# A minibinder against a bacterial DUF4365 domain: strand, helix and a shared phenylalanine

A phenylalanine in a loop of the target, a bacterial DUF4365 domain-containing protein, is touched by both a strand and the helix of this 69-residue minibinder. The effects described here, structures and outcomes alike, are a structural model's predictions: plausible, but unverified by measurement.

Target sequence: MTIRQSRPYIIGRRGELIAELFLQDLNPSFVAKPTTDFGYDFFVGFPNSDGGINNYAVQVKATERPVPSSVPISTTIYERLTHSNIPALLLVIDVKQNRLFYSWLKSESTGGSRKVNTIMVPVKEIDDVAEEELRKLLAG

Starting binder: FKYESPNMKAESTFDKKNHKLNFSANVKGYEISFEAFVPSTDPKEVDKVSFSLVLIAETVAEQPIREEQ

Predicted starting complex, target first:
Amino acid sequence: MTIRQSRPYIIGRRGELIAELFLQDLNPSFVAKPTTDFGYDFFVGFPNSDGGINNYAVQVKATERPVPSSVPISTTIYERLTHSNIPALLLVIDVKQNRLFYSWLKSESTGGSRKVNTIMVPVKEIDDVAEEELRKLLAG
Amino acid sequence: FKYESPNMKAESTFDKKNHKLNFSANVKGYEISFEAFVPSTDPKEVDKVSFSLVLIAETVAEQPIREEQ
Repeated sequence: MTIRQSRPYIIGRRGELIAELFLQDLNPSFVAKPTTDFGYDFFVGFPNSDGGINNYAVQVKATERPVPSSVPISTTIYERLTHSNIPALLLVIDVKQNRLFYSWLKSESTGGSRKVNTIMVPVKEIDDVAEEELRKLLAG
Repeated sequence: FKYESPNMKAESTFDKKNHKLNFSANVKGYEISFEAFVPSTDPKEVDKVSFSLVLIAETVAEQPIREEQ
């Protein structure tokens, strides 16, 4: 028997689970999920060479569609993530094919300001090479 | 674990059996809480995680909190 769930709920739940599993496999010091709603999906910490922890914010976007080379992100979310002192990672997850994509969110370097509802963010698929690069960068 | 400064009060409790850290803080009147997976059971490492969450909570509280997605 299939329990009927709304499609957006199912997609979001699968994306969240895939993202959390991926983050745990990177050997973090912690994977934290906010229980008060302030616009972040996860925070992760990784051990650094100084004996401390490097902290990162993570935003997750899930879809059943193939992920294009750039994805739309709410301008409000993008500005929050890029103006924070905490480095931010975007994970985009194709929940049908279980393919993951990522981008490090950086503030605009040009200084140009075009106020639109969404910003297009280029993403790269996470393969074995990209995963190893992420492990090296996160471990700092 | 308990932490206090002029702008913040925070506490966390660690469930060693389930590797689960529950963290809550009040930062200048804003309530911020986390549920975290912590693979280590070493008390020193768990304390480092709690302090990392203090730093994250301070950073987040300096930004407007929005309820929309």

That phenylalanine is the target's Phe38. The binder's fourth strand runs past it and forms backbone hydrogen bonds with target Val31, Lys33 and Thr35. The binder's helix lies across target Phe30, Phe43 and Ile86, then reaches Phe38 and Tyr40. Each mutant is made from the best design so far, the incumbent, and compared with it.

## Where strand and helix meet the target

The first mutant combines Phe34Leu and Ser52Met. In the binder's strand, Phe34 rests against target Ala32, Pro34, Phe38 and Phe43; in its helix, Ser52 touches target Phe30 and hydrogen-bonds to Asn55. Against the target, this form is predicted to perform on a par with the incumbent. The leucine keeps the ring's partners and adds target Lys33, while the methionine gives up the hydrogen bond and lies against target Phe30, Ile53 and Asn55. Extra packing may offset the lost polar contact.

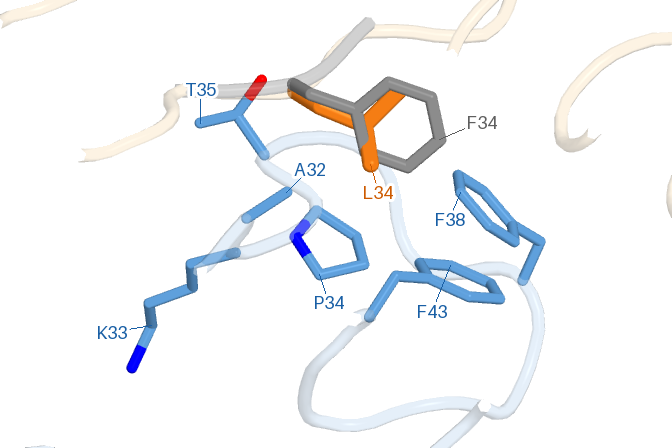
Phe34Leu near target Ala32, Pro34, Phe38 and Phe43, with the old side chain gray, the new one orange and the target's residues blue. Dashes in these pictures mark polar contacts in a single prediction; the discussion ignores those that don't recur across predictions.

Next, Phe34Leu is made alone, taking the ring out of the same hydrophobic patch. This form is expected to grip the target just as tightly. Leucine still reaches target Pro34, Phe38 and Phe43, though not Ala32, which suggests that the patch needs a nonpolar side chain more than an aromatic one.

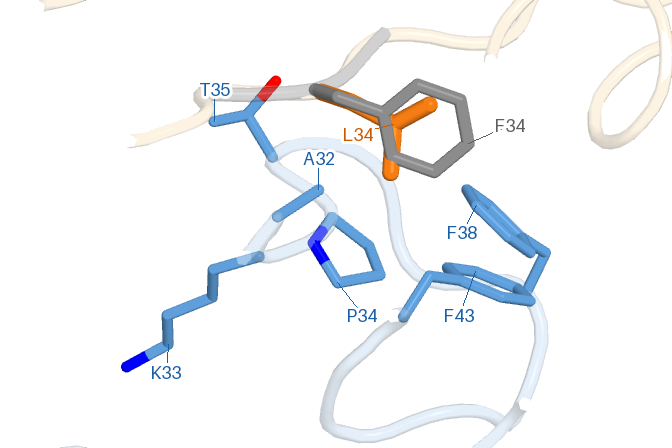
Phe34Leu beside target Ala32, Lys33, Pro34, Thr35, Phe38 and Phe43.

Val38Phe enlarges a binder loop residue that only grazes target Ser29 and Phe30. The model estimates that this swap greatly diminishes binding. The new ring merely brushes target Ser29, while binder Val49 loses its contact with that serine and binder Ser52 loses its hydrogen bond to target Asn55. The ring may be too bulky for the loop and disturb the seating of the helix. The starting design remains the incumbent.

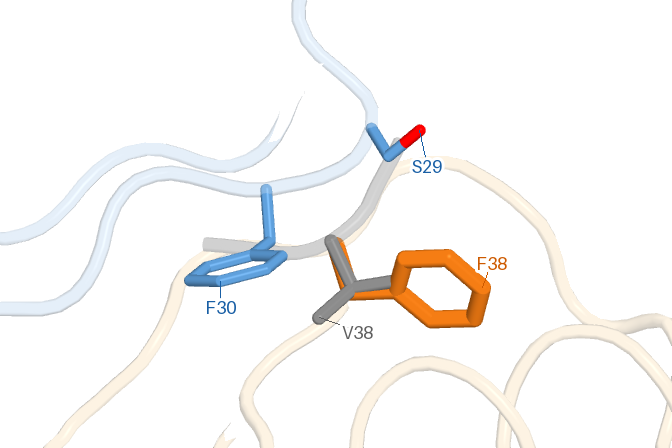
Val38Phe next to target Ser29 and Phe30.

## Along the helix and the strand edge

Arg66Glu and Glu67Val alter the far end of the binder's helix, where Arg66 skims target Asp37 and Phe38 and Glu67 has no lasting contact. The mutant's predicted performance matches the incumbent's. Neither new residue settles on the target, so the arginine's proximity to the aspartate probably counts for little.

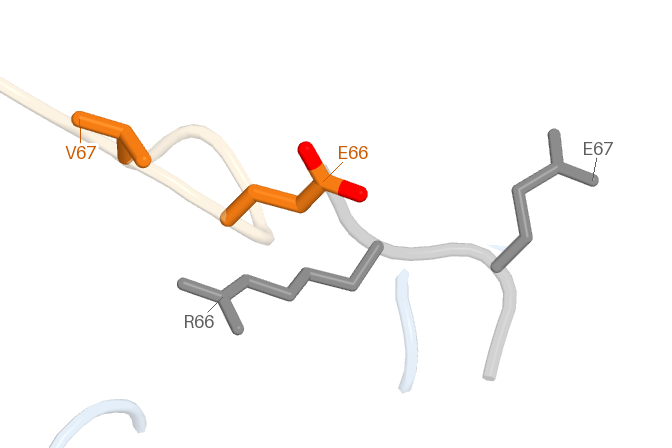
Arg66Glu and Glu67Val, with the old binder laid onto the new pose and no target residue close enough to draw.

Ser52Ile and Val60Met both sit on the helix's binding face. The serine touches target Phe30 and bonds to Asn55, and the valine meets target Phe38 and Phe43. The modelled grip is just as tight as before. Isoleucine trades the hydrogen bond for packing with target Phe30, Ile53 and Asn55, and methionine keeps the valine's partners. Elsewhere, binder Phe37 gains contact with target Val31, but binder Phe34 and Leu53 slip off target Phe38 and Phe30, respectively. The larger side chains seem to redistribute packing without improving it.

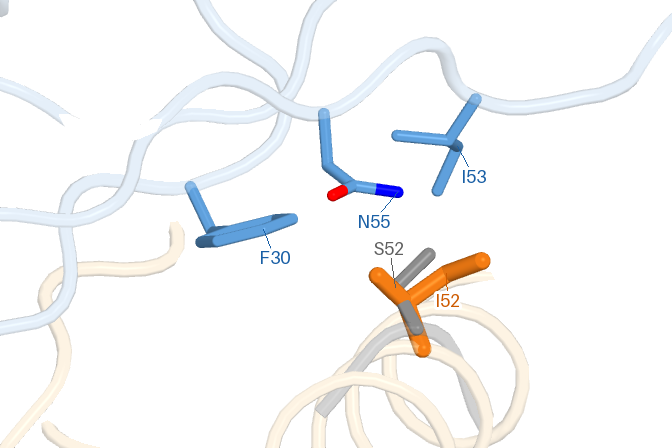
Ser52Ile among target Phe30, Ile53 and Asn55.

Phe37Tyr adds a hydroxyl to a binder strand residue that leans on target Gln24 and pairs its backbone with target Val31. By the model's estimate, binding does not change. Tyrosine preserves both interactions, and its hydroxyl finds no partner on the target.

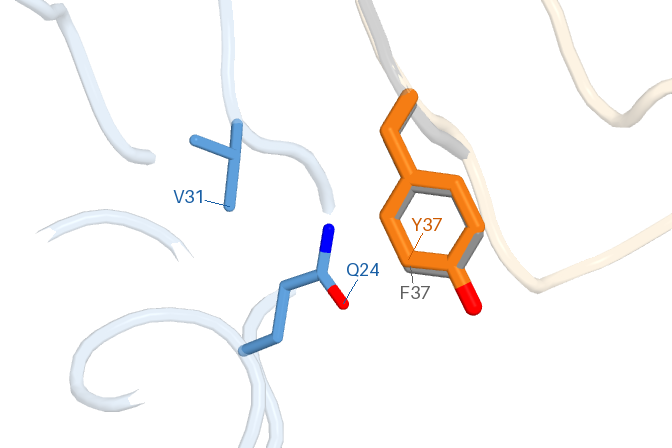
Phe37Tyr beside target Gln24 and Val31.

Ser50Asn changes a binder helix position that has no steady contact with the target. This form is predicted to perform better than the incumbent, and it takes over. The asparagine makes no steady contact either, and binder Phe34 actually loses its packing with target Phe38. The contacts do not explain the gain.

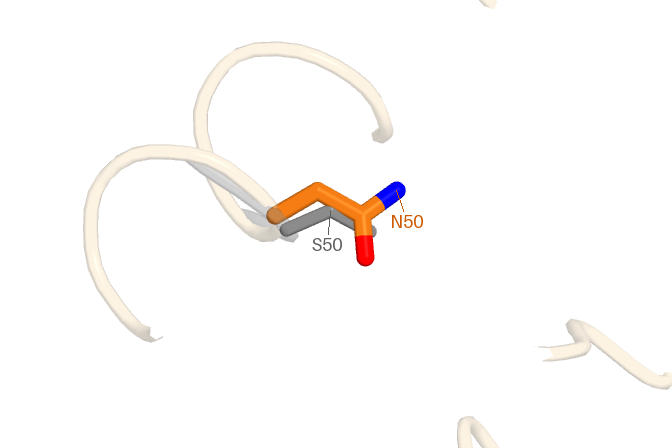
Ser50Asn, with no target residue near enough to draw.

With Asn50 carried forward, Leu53Phe and Glu67Trp put aromatic rings on the helix. Binder Leu53 lies against target Phe30, and Glu67 now brushes target Arg80. The mutant is expected to hold the target just as tightly. The phenylalanine adds target Ala32, the tryptophan lies against Arg80, and binder Phe34 regains target Phe38, but binder Val60 parts from target Phe43. Both rings are accommodated, with no evident net benefit.

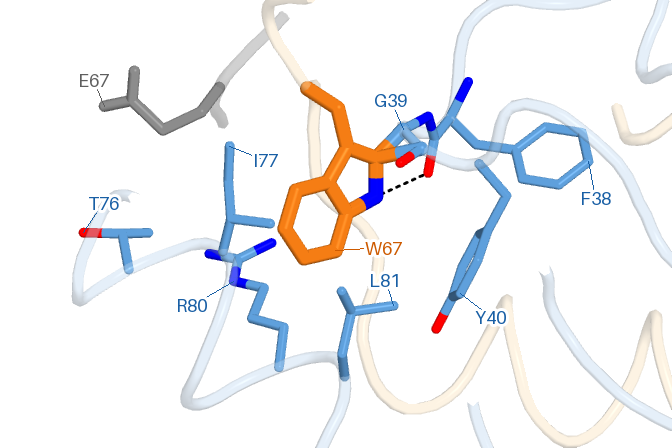
Glu67Trp near target Phe38, Tyr40, Ile77 and Arg80.

Leu55Ala trims a binder helix residue that makes only glancing contact with target Asn55. The model estimates no change in binding. Alanine no longer reaches the target, so the leucine's light touch appears dispensable. The incumbent keeps Leu55.

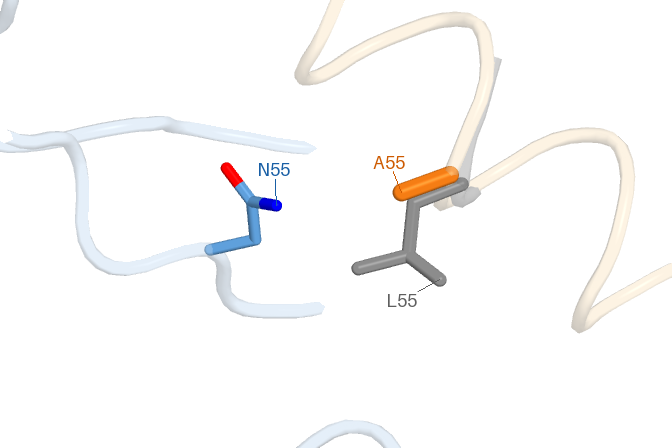
Leu55Ala opposite target Asn55.

## The binder's sheet and the helix tip

Phe34Leu is now made in the Asn50 background, where the binder's ring touches target Ala32, Pro34 and Phe43. This form is predicted to perform on a par with the incumbent. Leucine retains target Pro34 and Phe43, and binder Val60 picks up target Tyr40. Once again, a smaller hydrophobic residue seems sufficient.

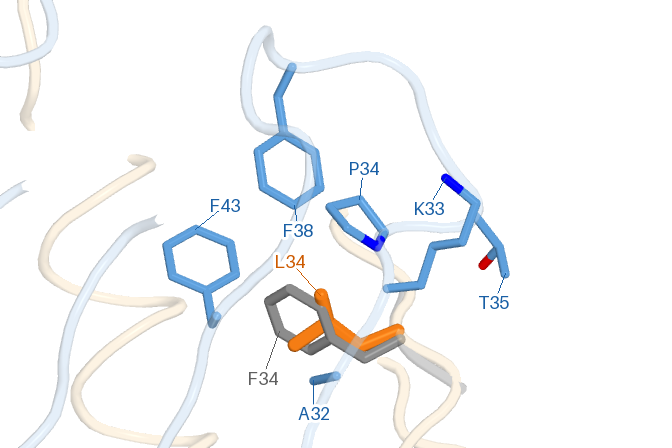
Phe34Leu in the Asn50 background, near target Ala32, Pro34, Phe38 and Phe43.

Glu31Asp shortens a binder strand residue that skims target Thr36 and Phe38, and Glu67Gln removes the charge from the helix residue that brushes target Arg80. The computed grip is unchanged. The aspartate grazes only Thr36, and the glutamine stays in light contact with Arg80. These contacts are probably too loose for length or charge to matter much.

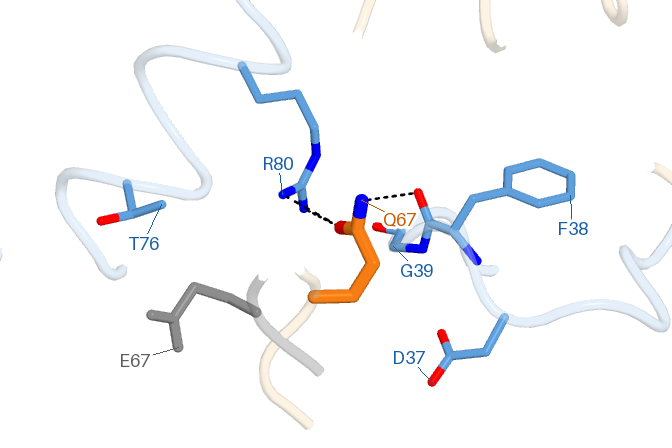
Glu67Gln near target Asp37, Phe38, Thr76 and Arg80.

The next mutant pairs Phe37Tyr with Glu68Val. Binder Phe37 still engages target Gln24 and the backbone of Val31, while Glu68, near the binder's C terminus, has no stable partner on the target. The model estimates that the pair leaves binding as it is. Tyrosine keeps the old interactions and also nestles against Val31, and the new valine stays clear of the target. Either ring appears to serve at position 37.

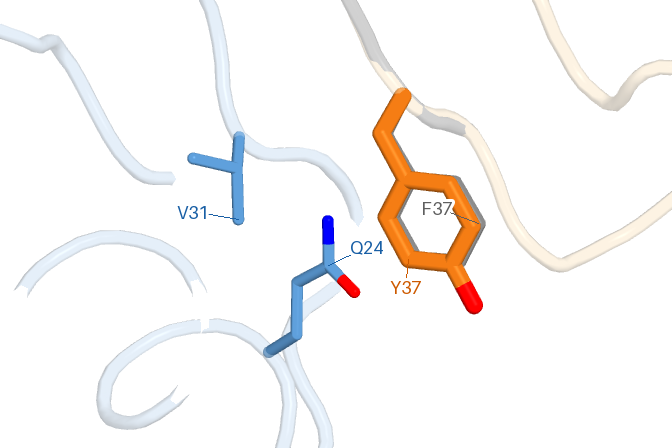
Phe37Tyr in the Asn50 background, beside target Gln24 and Val31.

Ser24Thr falls in the binder's third strand, out of steady contact with the target. Predicted performance is level with the incumbent's. Threonine generally suits strands, but it too stays outside the interface, and any benefit to the fold does not show in the outcome.

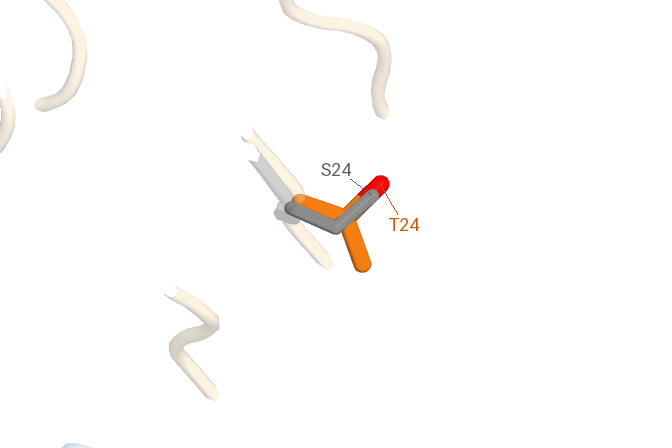
Ser24Thr, with no target residue within drawing range.

## The hydrophobic surface from Phe30 to Phe38

Phe34Met puts a flexible chain in place of the binder ring that touches target Ala32, Pro34 and Phe43. This form is expected to grip just as tightly. Methionine keeps those partners and adds target Lys33 and Phe38, while binder Ser33 loses a hydrogen bond to target Thr35. As with leucine, nonpolar bulk seems to be enough.

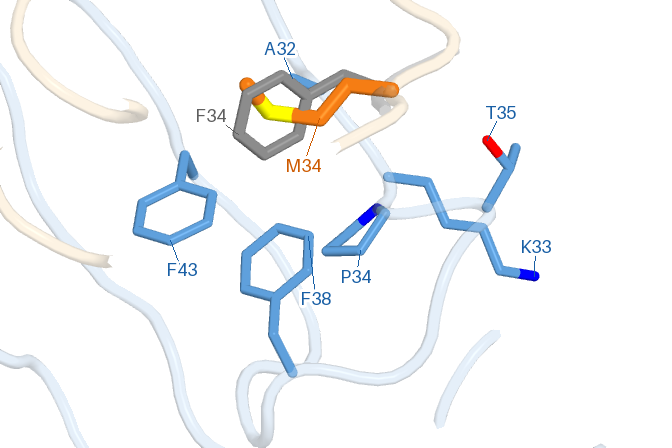
Phe34Met among target Ala32, Lys33, Pro34, Phe38 and Phe43.

Glu31Phe replaces the binder strand residue that skims target Thr36 and Phe38, and Thr59Phe replaces a helix residue resting on target Ile86. The model estimates that binding is unaltered. Binder Phe31 settles on target Thr36, and Phe59 spreads across target Tyr40, Phe43, Ser84 and Ile86. Binder Ile56, however, loses Ile86, so the ring at 59 may partly be taking over its neighbor's surface.

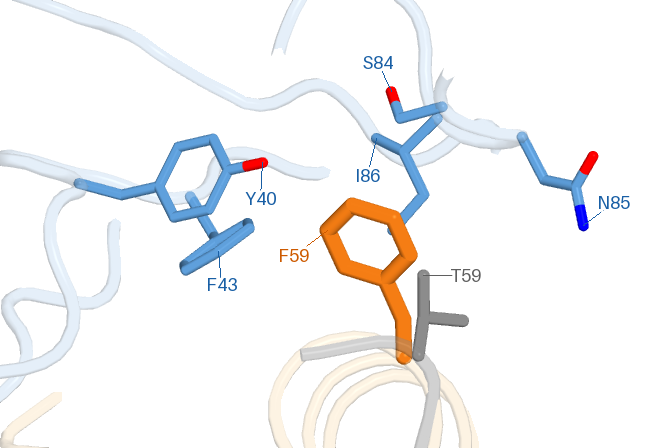
Thr59Phe near target Tyr40, Phe43, Ser84, Asn85 and Ile86.

Leu53Met changes a binder helix residue lying against target Phe30. This form is predicted to perform as well as the incumbent. Methionine keeps Phe30 and extends to target Ala32, as phenylalanine does here. Covering Phe30 may be this position's main job, with extra reach adding little.

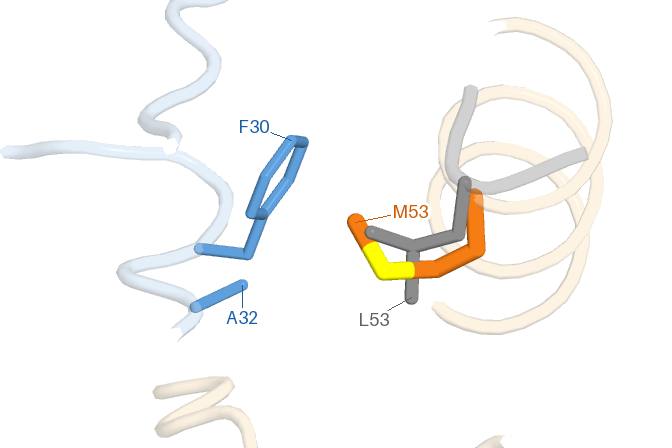
Leu53Met beside target Phe30 and Ala32.

Leu55Ala and Pro64Leu come together on the binder's helix, where Leu55 grazes target Asn55 and Pro64 has no lasting contact. The mutant is predicted to grip the target more tightly, and it becomes the incumbent. Ala55 stays off the target, while Leu64 settles against target Phe38. Binder Phe34 also regains that ring, and binder Gln63 now lies against target Arg80.

Because Leu55Ala alone makes no predicted difference in this background, Pro64Leu is the likelier cause, although it is not tested separately. Leucine offers the target's ring a hydrophobic partner. It also supplies the backbone NH that proline lacks, which may steady the end of the helix.

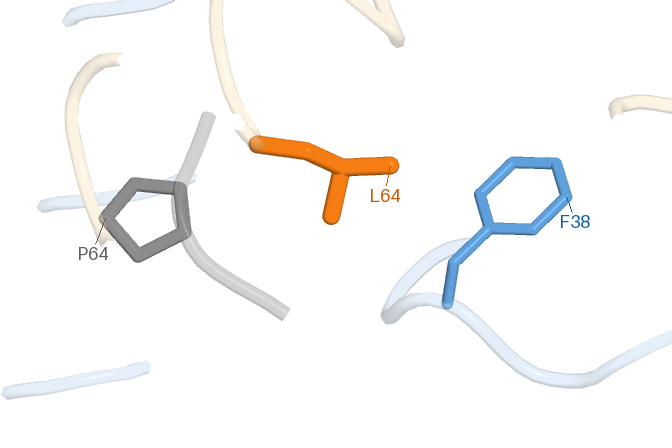
Pro64Leu next to target Phe38.

With Asn50, Ala55 and Leu64 in place, Phe34Tyr is combined with Leu53Ala. Binder Phe34 touches target Ala32, Pro34, Phe38 and Phe43, and binder Leu53 covers target Phe30. The model estimates that the pair diminishes binding, so the incumbent stands. Tyrosine keeps only Ala32 and Pro34, and alanine loses the target altogether. New contacts elsewhere, including a backbone hydrogen bond from binder Ser33 to target Thr36, evidently do not compensate. The hydroxyl may sit poorly among the target's rings, and alanine may leave a gap over Phe30, but this mutant cannot separate the two effects.

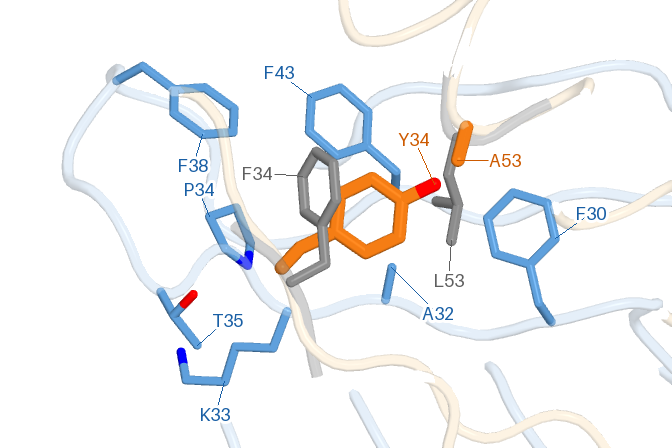
Phe34Tyr and Leu53Ala near target Phe30, Ala32, Pro34, Phe38 and Phe43.

## The assembled interface

The best design carries Ser50Asn, Leu55Ala and Pro64Leu. It is predicted to bind far better than the starting design, and its interface is modelled with confidence.

Final binder: FKYESPNMKAESTFDKKNHKLNFSANVKGYEISFEAFVPSTDPKEVDKVNFSLVAIAETVAEQLIREEQ

The original strand pairing persists. At the end of the helix, binder Gln63 hydrogen-bonds to target Tyr40 and the backbone of Arg80, and binder Glu67 forms a salt bridge with that arginine.

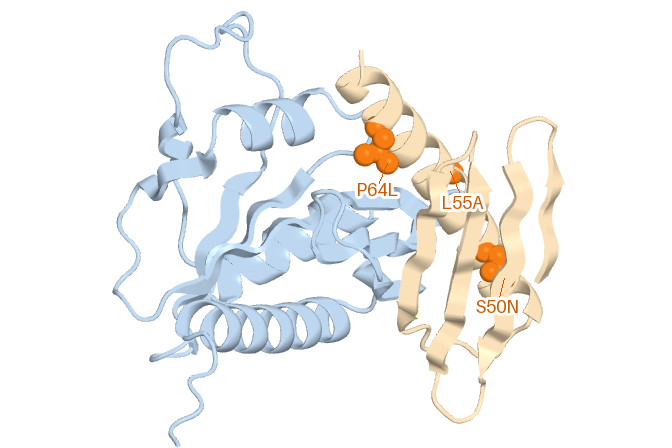
The whole final complex, with the target pale blue, the binder pale orange and side chains that differ from the start as orange spheres.

## What this target wants

The predictions favor a binder strand, here residues 33 to 37, paired with the backbone of target Val31, Lys33 and Thr35, alongside a helix that covers the target's phenylalanines. Binder Ile32, Phe34, Val60 and Leu64 surround target Phe38, while binder Val49, Leu53 and Ile56 cover target Phe30. Binder Ile56 also reaches target Phe43 and Ile86, though like Ile32 and Val49 it is never varied.

Binder positions 34 and 53 appear to need a sizeable hydrophobic residue, with leucine, methionine and phenylalanine all tolerated. Position 37 accepts phenylalanine or tyrosine, and 52 takes either a hydrogen-bonding serine or a nonpolar chain. Leucine looks preferable to proline at 64, alanine suffices at 55, and asparagine is favored at 50 for reasons the contacts do not reveal.

The predictions argue against phenylalanine at binder loop position 38, and against combining tyrosine at 34 with alanine at 53. They also give little reason to enlarge side chains that already reach the target: the most promising new contact comes from a previously idle position meeting target Phe38.